# A minibinder against a DUF1826 protein, substitution by substitution

The surface this binder covers is formed by two helical stretches of the target and the loops beside them, where hydrophobic side chains lie among polar and acidic ones. The target is a DUF1826 domain-containing protein from Pseudoalteromonas phenolica, and the binder is a 63-residue minibinder.

Target sequence: MRHNTAAPLEYSKLNKTATCQISPCANVLSNIYNKEVTLTCFSNKSSWAISHAAQLFAKQNLGTVIQYQGEINKDLLEEIVFKLEGSTHASLLAQHIELMLEMFQVLFEPKEIGLRLIACDTSLSPHFHQPQNLVRMASTLGGLGERWIAPDEVKFLPLAPNQLKPEIKAPLPHHISQLQDGDIALMKGSQWIDHEKSAITCASPAFCNNEFKLCIYIDFIE

Starting binder: GPSFLEQVILKAIATARSDDTSEDVNPALRRIIDAIRWYIRNRGADDESVALFEELERLLAAR

Folding the sequences together gives this model.
């Protein structure tokens, strides 16, 4: 058990509370437009039924289930239903993704998104990095989700003479936060409108042996 | 319970009411209002959401 000599985690809650806002109220997601905010998270913990269904689906369908770029429209919604067809509680899994798409549409009204639905048993991007995108909505069903570090806890290695950006130093374990199963989060990338202070430092979900999860990502394209 | 759109509009109203007497609208609030206006224009919304958004617009016009 980690010893709570990490007073920085409690002090980081003051800075972390300002930059990384977590709430059981879905409207917290609209705080993504606040200049100082890097991450917003709607605490939407999965029911046992949804979590179990996602684990079973992922085990049976490992790999990329959906990789889509285009408008949010009826064809996309039909593809989601079709790809989940036959799974236990398929409608609950589809409803979760449809909720994510609705929230993304309300907040950004994108002309084009990228949607990835990936059945995983291993971390896709295990090293902490700052994504080179505008904003991503992420959710994981079947277990713990995306890992992230509050901005004031990120440390960088010294910049080498031929590097454009310093590499991120491996974080202390007690600085690593994780989304809960079913949480829906928005994370700013380095291309967000207030670049210098807003980009998330994140890594894909961690996996235990024989763990299967459904990872859902919606990216703003335009 | 209220839809996500209603929740976002209600939060924007609360933010607008809590602002000081400054003429300038918070840039984050402006971006949310623009997103909501665009969404309603393109997708439509129920009468409740439209009424809430009109209230929000009235609050900003009174500044």
């Amino acid at each position: 058990m980690r010893h709570n000599t990490a007073a920085p985690l409690e002090y980081s809650k003051l800075n972390k509370t300002a930059t990384c806002q977590i709430s059981p109220c879905a409207n917290v997601l609209s705080n993504i437009y606040n200049k100082e905010v890097t991450l917003t998270c709607f605490s939407n913990k999965s029911s046992w039924a949804i979590s179990h269904a996602a684990q079973l689906f992922a085990k049976q369908n490992l790999g990329t289930v959906i990789q889509y770029q285009g408008e949010i429209n009826k064809d996309l919604l039909e593809e989601i239903v079709f790809k989940l067809e036959g799974s236990t509680h398929a409608s609950l899994l589809a409803q979760h993704i449809e909720l994510m798409l609705e929230m993304f549409q309300v907040l950004f009204e994108p002309k084009e998104i990228g949607l990835r639905l990936i059945a995983c048993d291993t971390s896709l991007s295990p090293h902490f990095h700052q994504p080179q995108n505008l904003v991503r909505m992420a959710s994981t069903l079947g277990g713990l989700g995306e890992r992230w570090i509050a901005p004031d806890e990120v440390k960088f290695l010294p910049l080498a003479p031929n590097q454009l950006k310093p590499e991120i130093k491996a974080p202390l374990p007690h600085h690593i936060s994780q989304l809960q199963d079913g949480d829906i989060a928005l994370m700013k990338g380095s291309q967000w409108i207030d670049h210098e202070k807003s980009a998330i430092t994140c890594a894909s979900p961690a996996f235990c042996n024989n763990e299967f999860k459904l990872c859902i990502y919606i990216d703003f394209i335009e | 319970g209220p839809s996500f759109l209603e929740q976002v509009i209600l939060k924007a109203i609360a933010t607008a009411r809590s602002d000081d007497t400054s003429e300038d609208v918070n840039p984050a609030l402006r971006r949310i209002i623009d997103a909501i206006r665009w969404y309603i224009r393109n997708r439509g919304a129920d009468d409740e959401s439209v009424a809430l958004f009109e209230e929000l617009e009235r609050l900003l016009a009174a500044r």

At the start, the binder's first helix sets F4 against target A26, L29, M103, V106 and L107, while K11 reaches target N27 and N31. Its second helix runs from target S30, Y33 and N34 across to target Q105, V106 and E109. Every structure and outcome here is a model's prediction, unverified by experiment.

## Round 1

If I had to sum up K to N at position 11 plus A to R at position 35 in a word, the prediction would be: worse. Binder N11 keeps the lysine's contacts with target N27 and N31 and adds a hydrogen bond to target S30, which binder V8 now also meets. Binder A35 only grazes the target, whereas R35 rests on target F108. However, binder N42 loses its hydrogen bond to target E109. Neither substitution can be blamed alone, and the start remains the running best.

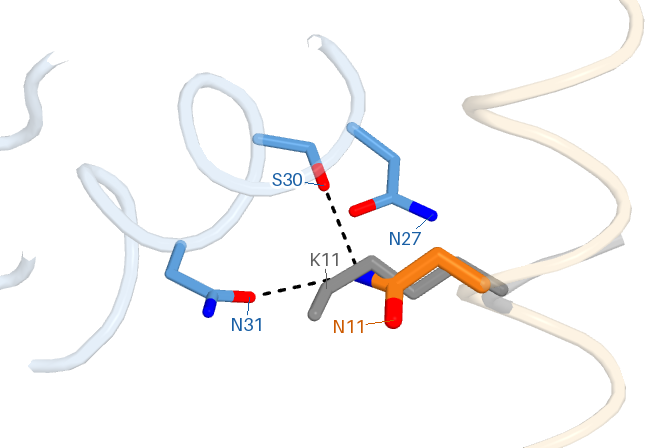
K to N at position 11, with the old side chain in gray, the new one in orange, and target N27, S30 and N31 in blue. Each close-up shows one of several predicted models, with close polar atoms joined by dashes; the text goes by what most predictions agree on, which may be fewer bonds.

## Round 2

For this binder, F to Y at position 4 is predicted to hinder binding greatly. The model can no longer place the binder with confidence. Binder F4 sits among nonpolar target side chains, so tyrosine's hydroxyl probably lacks either room or a hydrogen-bonding partner. Phenylalanine stays.

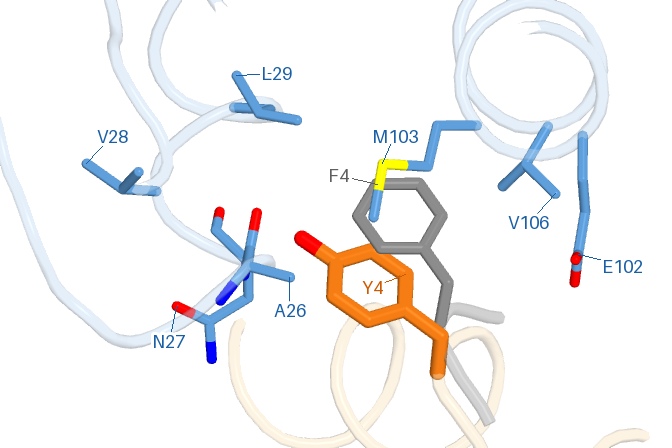
F to Y at position 4, laid onto the earlier pose near target A26, L29, M103 and V106.

## Round 3

With V to N at position 8 introduced, predicted affinity falls sharply. Binder V8, on the first helix, only brushes target N27 and S30, yet the variant has no reliable bound arrangement. Asparagine may be costly to bury, and it is a poor helix former. Valine is retained.

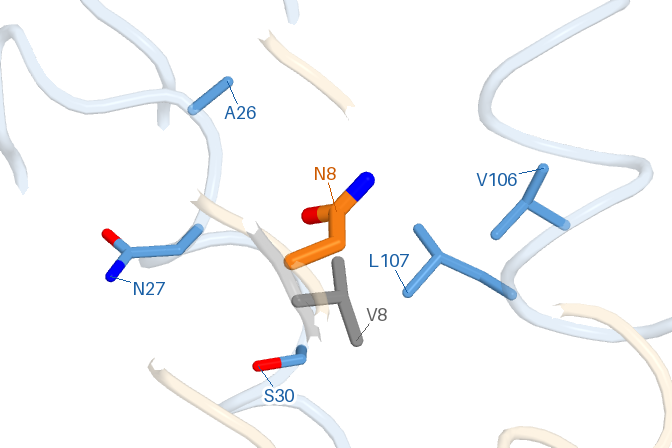
V to N at position 8, near target N27, S30, V106 and L107.

## Round 4

Binding is modelled for W to R at position 38 with R to H at position 43, and the pair helps. Both lie on the second helix. Binder R38 rests against target E109, as the tryptophan does, and adds a hydrogen bond to the backbone of target F108. Binder H43 still touches target Q105, and replaces the arginine's salt bridge to target E109 with packing and a hydrogen bond.

Hydrogen-bond donors plausibly suit this acidic loop, though the credit cannot be divided. Both substitutions enter the running best.

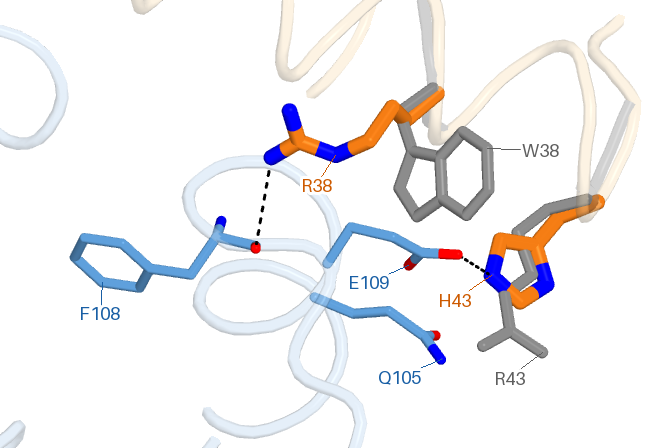
W to R at position 38 and R to H at position 43, with target Q105, F108 and E109.

## Round 5

In a word, the prediction for H to N at position 43 is neutral. Binder N43 preserves the hydrogen bond to target E109 but gives up the ring's packing against target Q105 and E109, which suggests that this packing contributes little. The running best keeps H43.

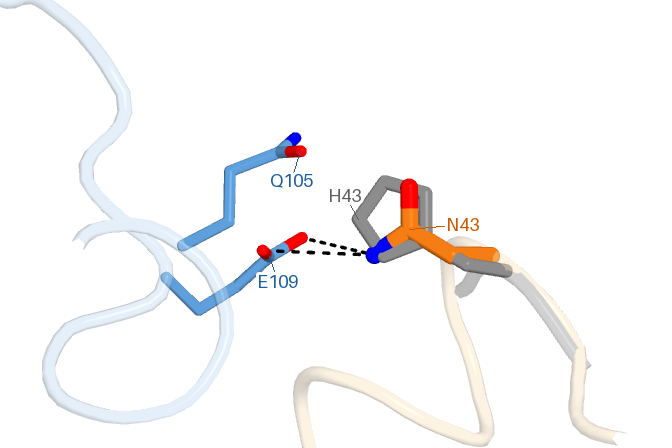
H to N at position 43, beside target Q105 and E109.

## Round 6

For this binder, I to Q at position 32 together with Y to R at position 39 is expected to hinder binding severely. Binder I32 lies against target S30 and Y33, while Q32 holds only the tyrosine. Binder R39 stays on target V106 but exchanges packing against target Q105 for a hydrogen bond. Both substitutions make the second helix's contact face more polar, which may explain the loss, and neither is kept.

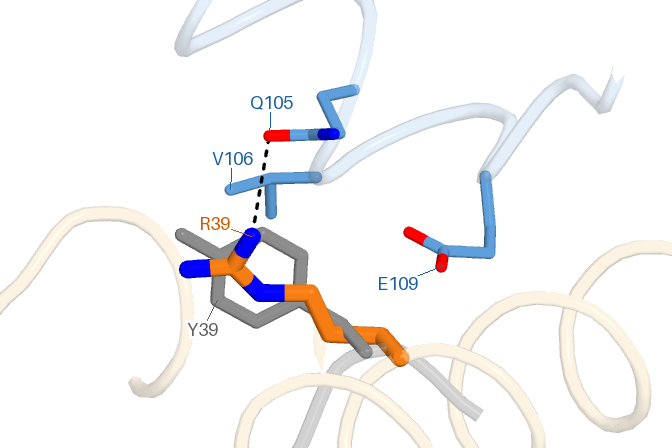
Y to R at position 39, with target Q105, V106 and E109.

## Round 7

With Y to R at position 39 introduced alone, computed affinity falls. The new hydrogen bond to target Q105 apparently cannot replace an aromatic ring lying across target Q105 and V106, so Y39 stays. The drop is smaller than in round 6, implying that glutamine at binder position 32 carries a cost too.

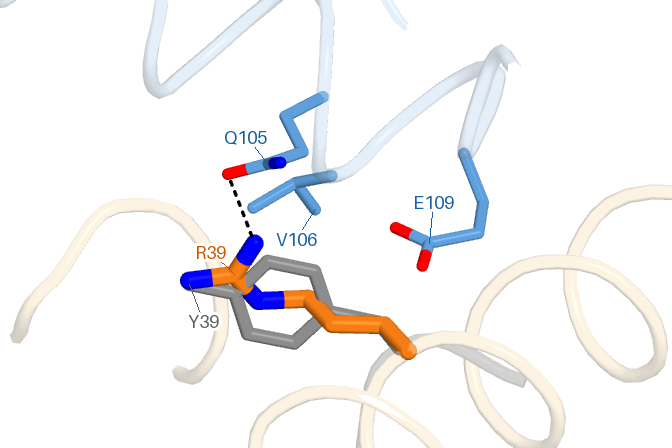
Y to R at position 39, near target Q105, V106 and E109.

## Round 8

Binding is modelled for F to S at position 4, which hurts badly. No dependable complex emerges, and the substitution is dropped. A small, polar serine presumably leaves bare the hydrophobic patch around target L29, M103 and V106 that phenylalanine covers.

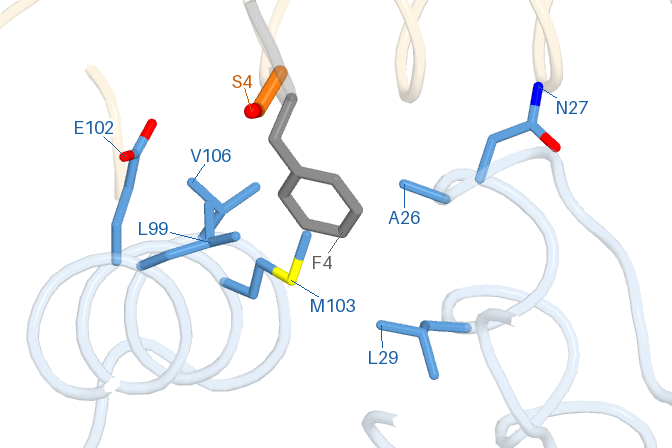
F to S at position 4, overlaid on the earlier pose with target A26, L29, M103 and V106.

## Round 9

Summed up in a word, I to L at position 32 is predicted to be better. Binder L32 meets the same target residues as isoleucine, S30 and Y33. Elsewhere, binder V8 gains contact with target L107, and binder K11 loses a hydrogen bond to the backbone of target N27. Leucine branches farther from the backbone and favors helices, so it may let the binder settle more comfortably. L32 joins the running best.

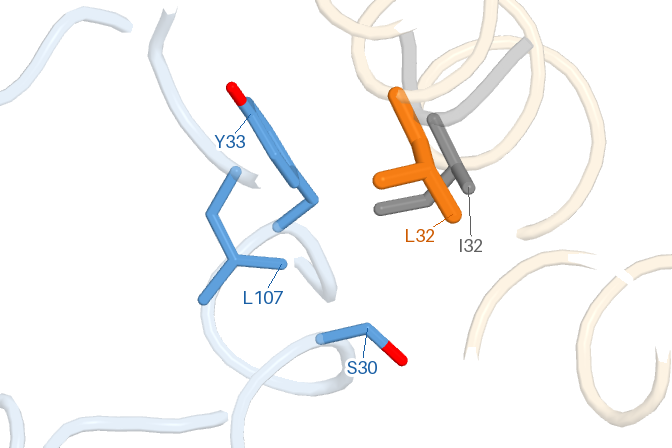
I to L at position 32, with target S30, Y33 and L107.

## Round 10

For this binder, L to Y at position 5 with L to M at position 32 strongly hinders predicted binding. In the running best, L5 touches target V106, and L32 touches target S30 and Y33. The variant's placement is too uncertain to show whether the bulkier tyrosine, the more flexible methionine or both are responsible. The leucines remain.

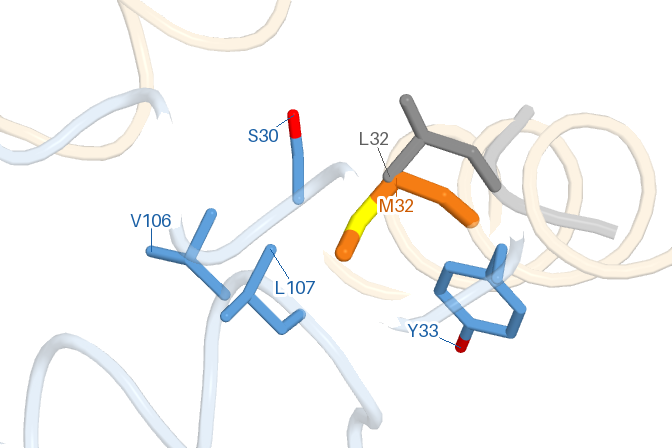
L to M at position 32, laid onto the earlier pose near target S30, Y33, V106 and L107.

## Round 11

With P to E at position 27 introduced, modelled affinity rises. Neither residue makes lasting contact with the target, so the contacts do not explain the gain. One possibility is that glutamate steadies the binder's second helix, since proline lacks a backbone amide hydrogen. E27 is carried forward.

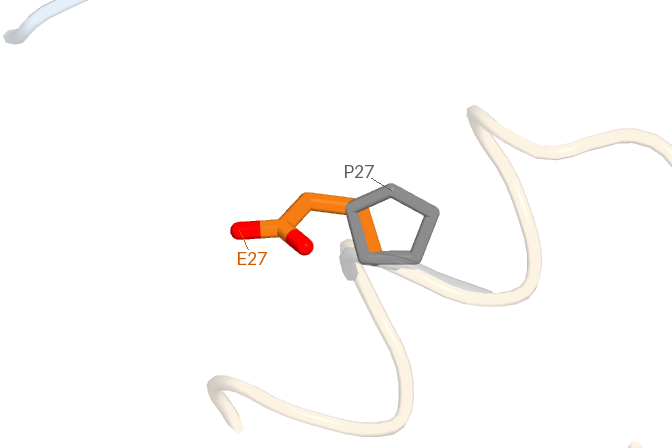
P to E at position 27, with no target residue near enough to draw.

## Round 12

Binding is computed for Q to E at position 7, which neither helps nor hurts appreciably. Both side chains just skim target A26 and N27 from the first helix, so the added charge is probably tolerated because it sits at the rim. Binder V8 picks up contact with target N27 without evident benefit, and Q7 stays.

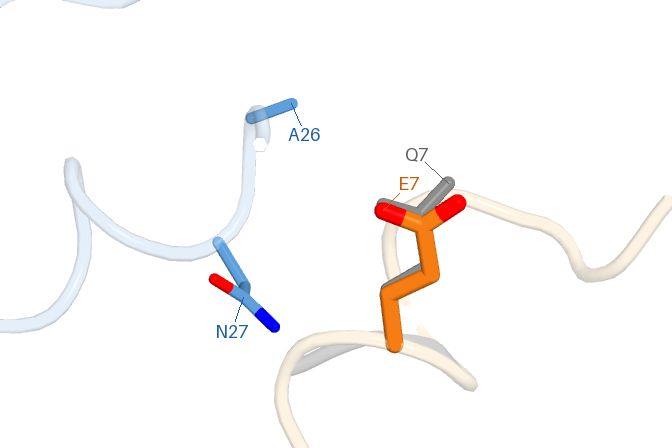
Q to E at position 7, beside target A26 and N27.

## Round 13

In brief, the prediction for V to H at position 8 plus R to H at position 38 is far worse. Binder V8 by now nestles against target S30 and L107, and binder R38 engages target F108 and E109. The variant yields no trustworthy pose. Histidine might crowd the first site or fall short at the second, but the effects cannot be separated. Neither substitution is kept.

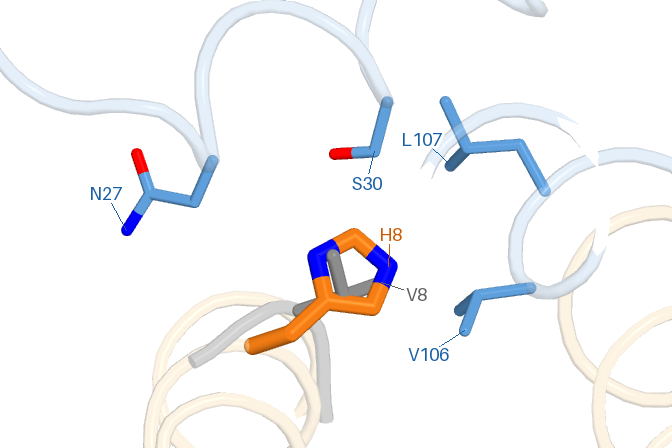
V to H at position 8, overlaid on the earlier pose with target N27, S30, V106 and L107.

## Round 14

For this binder, F to L at position 4 with R to W at position 31 is predicted to hinder binding greatly. The pair removes the aromatic ring from the target's hydrophobic patch and replaces an arginine lying against target Y33 and W192. The model finds no convincing way to seat the variant. A loss at binder position 4 would fit rounds 2 and 8, though tryptophan may also contribute. The running best is unchanged.

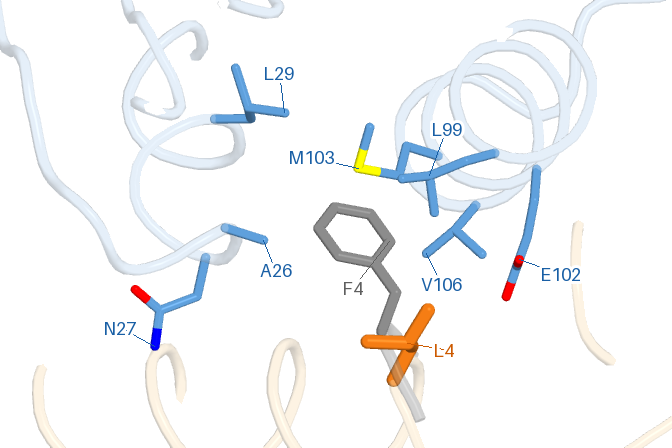
F to L at position 4, laid onto the earlier pose near target A26, L29, M103 and V106.

## Round 15

With A to M at position 35 introduced, predicted affinity holds about steady. Binder A35 now contacts target F108, and methionine reaches target L107 as well. Meanwhile, binder R38 loses its hydrogen bond to the backbone of target F108, and binder Y39 loses contact with target E109. The gain and losses seem to cancel, and alanine stays.

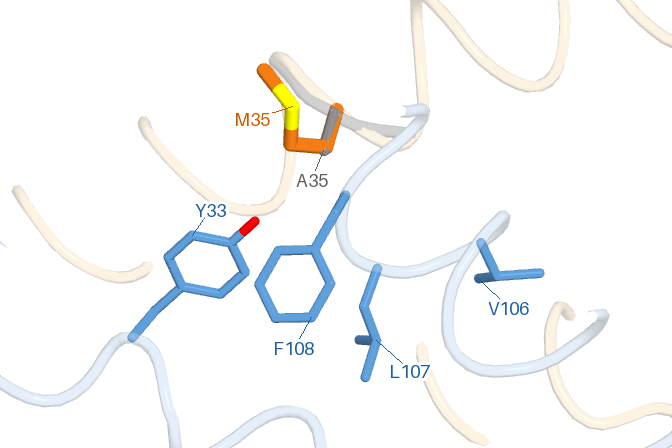
A to M at position 35, with target Y33, V106, L107 and F108.

## Round 16

Binding is modelled for L to Y at position 5 alone, which hurts. Binder Y5 still rests on target V106, but binder L32 loses contact with target S30, perhaps because the larger ring shifts the binder. L5 is retained. The steeper fall in round 10 suggests that methionine added to the damage there, although that design also lacked E27.

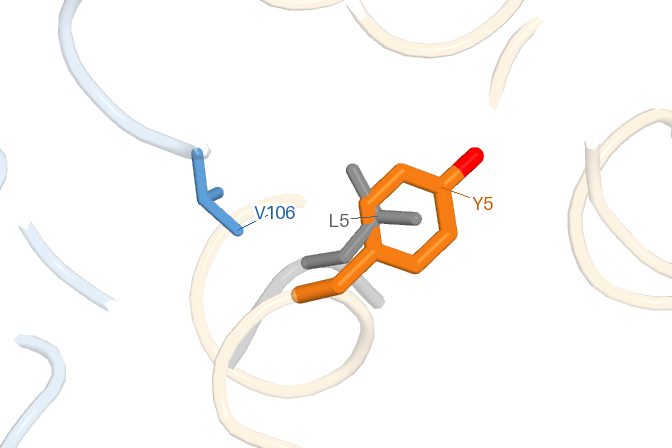
L to Y at position 5, beside target V106.

## Round 17

If I had to sum up L to Q at position 32, the prediction would be: much worse. Leucine's seat against target S30 and Y33 gives way to a complex the model cannot define reliably. As in round 6, a polar amide seems a poor replacement for a branched hydrocarbon here, so L32 stays.

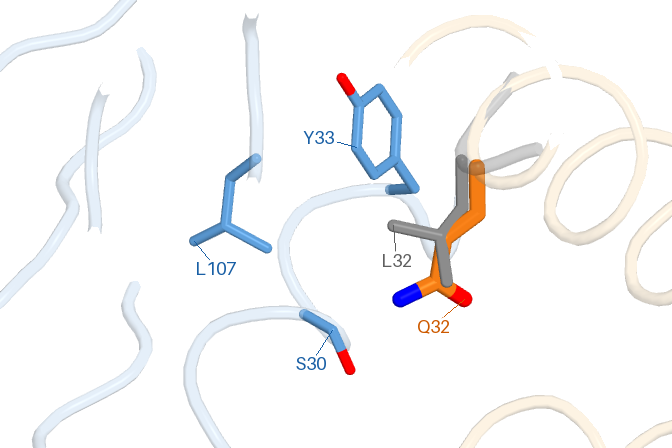
L to Q at position 32, overlaid on the earlier pose with target S30, Y33 and L107.

## The overall best design

The best design is the running best from round 11. It carries P to E at position 27, I to L at position 32, W to R at position 38 and R to H at position 43. It ranks far above the start in the predictions, and its interface is modelled with confidence.

Final binder: GPSFLEQVILKAIATARSDDTSEDVNEALRRLIDAIRRYIRNHGADDESVALFEELERLLAAR

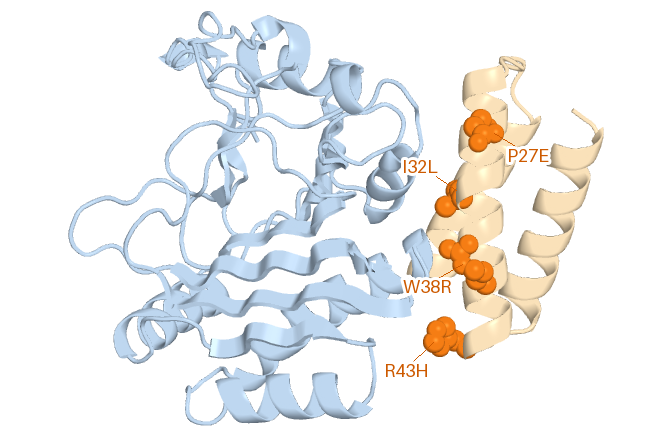
The final complex, with the target in pale blue, the binder in pale orange and the side chains that differ from the start as orange spheres.

## What this target wants from a binder

On the first helix, the predictions favor a closely fitted hydrophobic face: phenylalanine at position 4 against target A26, L29, M103, V106 and L107, leucine at 5 on target V106, and valine at 8 against target S30 and L107. On the second helix, they favor leucine at 32 against target S30 and Y33, and tyrosine at 39 across target Q105 and V106.

Around this core, the preferred design offers hydrogen-bond donors, with binder K11 facing target N31, and binder R38, N42 and H43 facing the target's F108 and E109 loop. Binder R31 lies on target Y33 and W192, and away from the interface glutamate is preferred to proline at binder position 27. Glutamate at 7, methionine at 35 and asparagine at 43 are tolerated without clear gain.

The predictions argue against tyrosine or serine at 4, tyrosine at 5, asparagine at 8, glutamine at 32 and arginine at 39. They favor keeping the binder's central packing intact and placing its polar groups at the edges.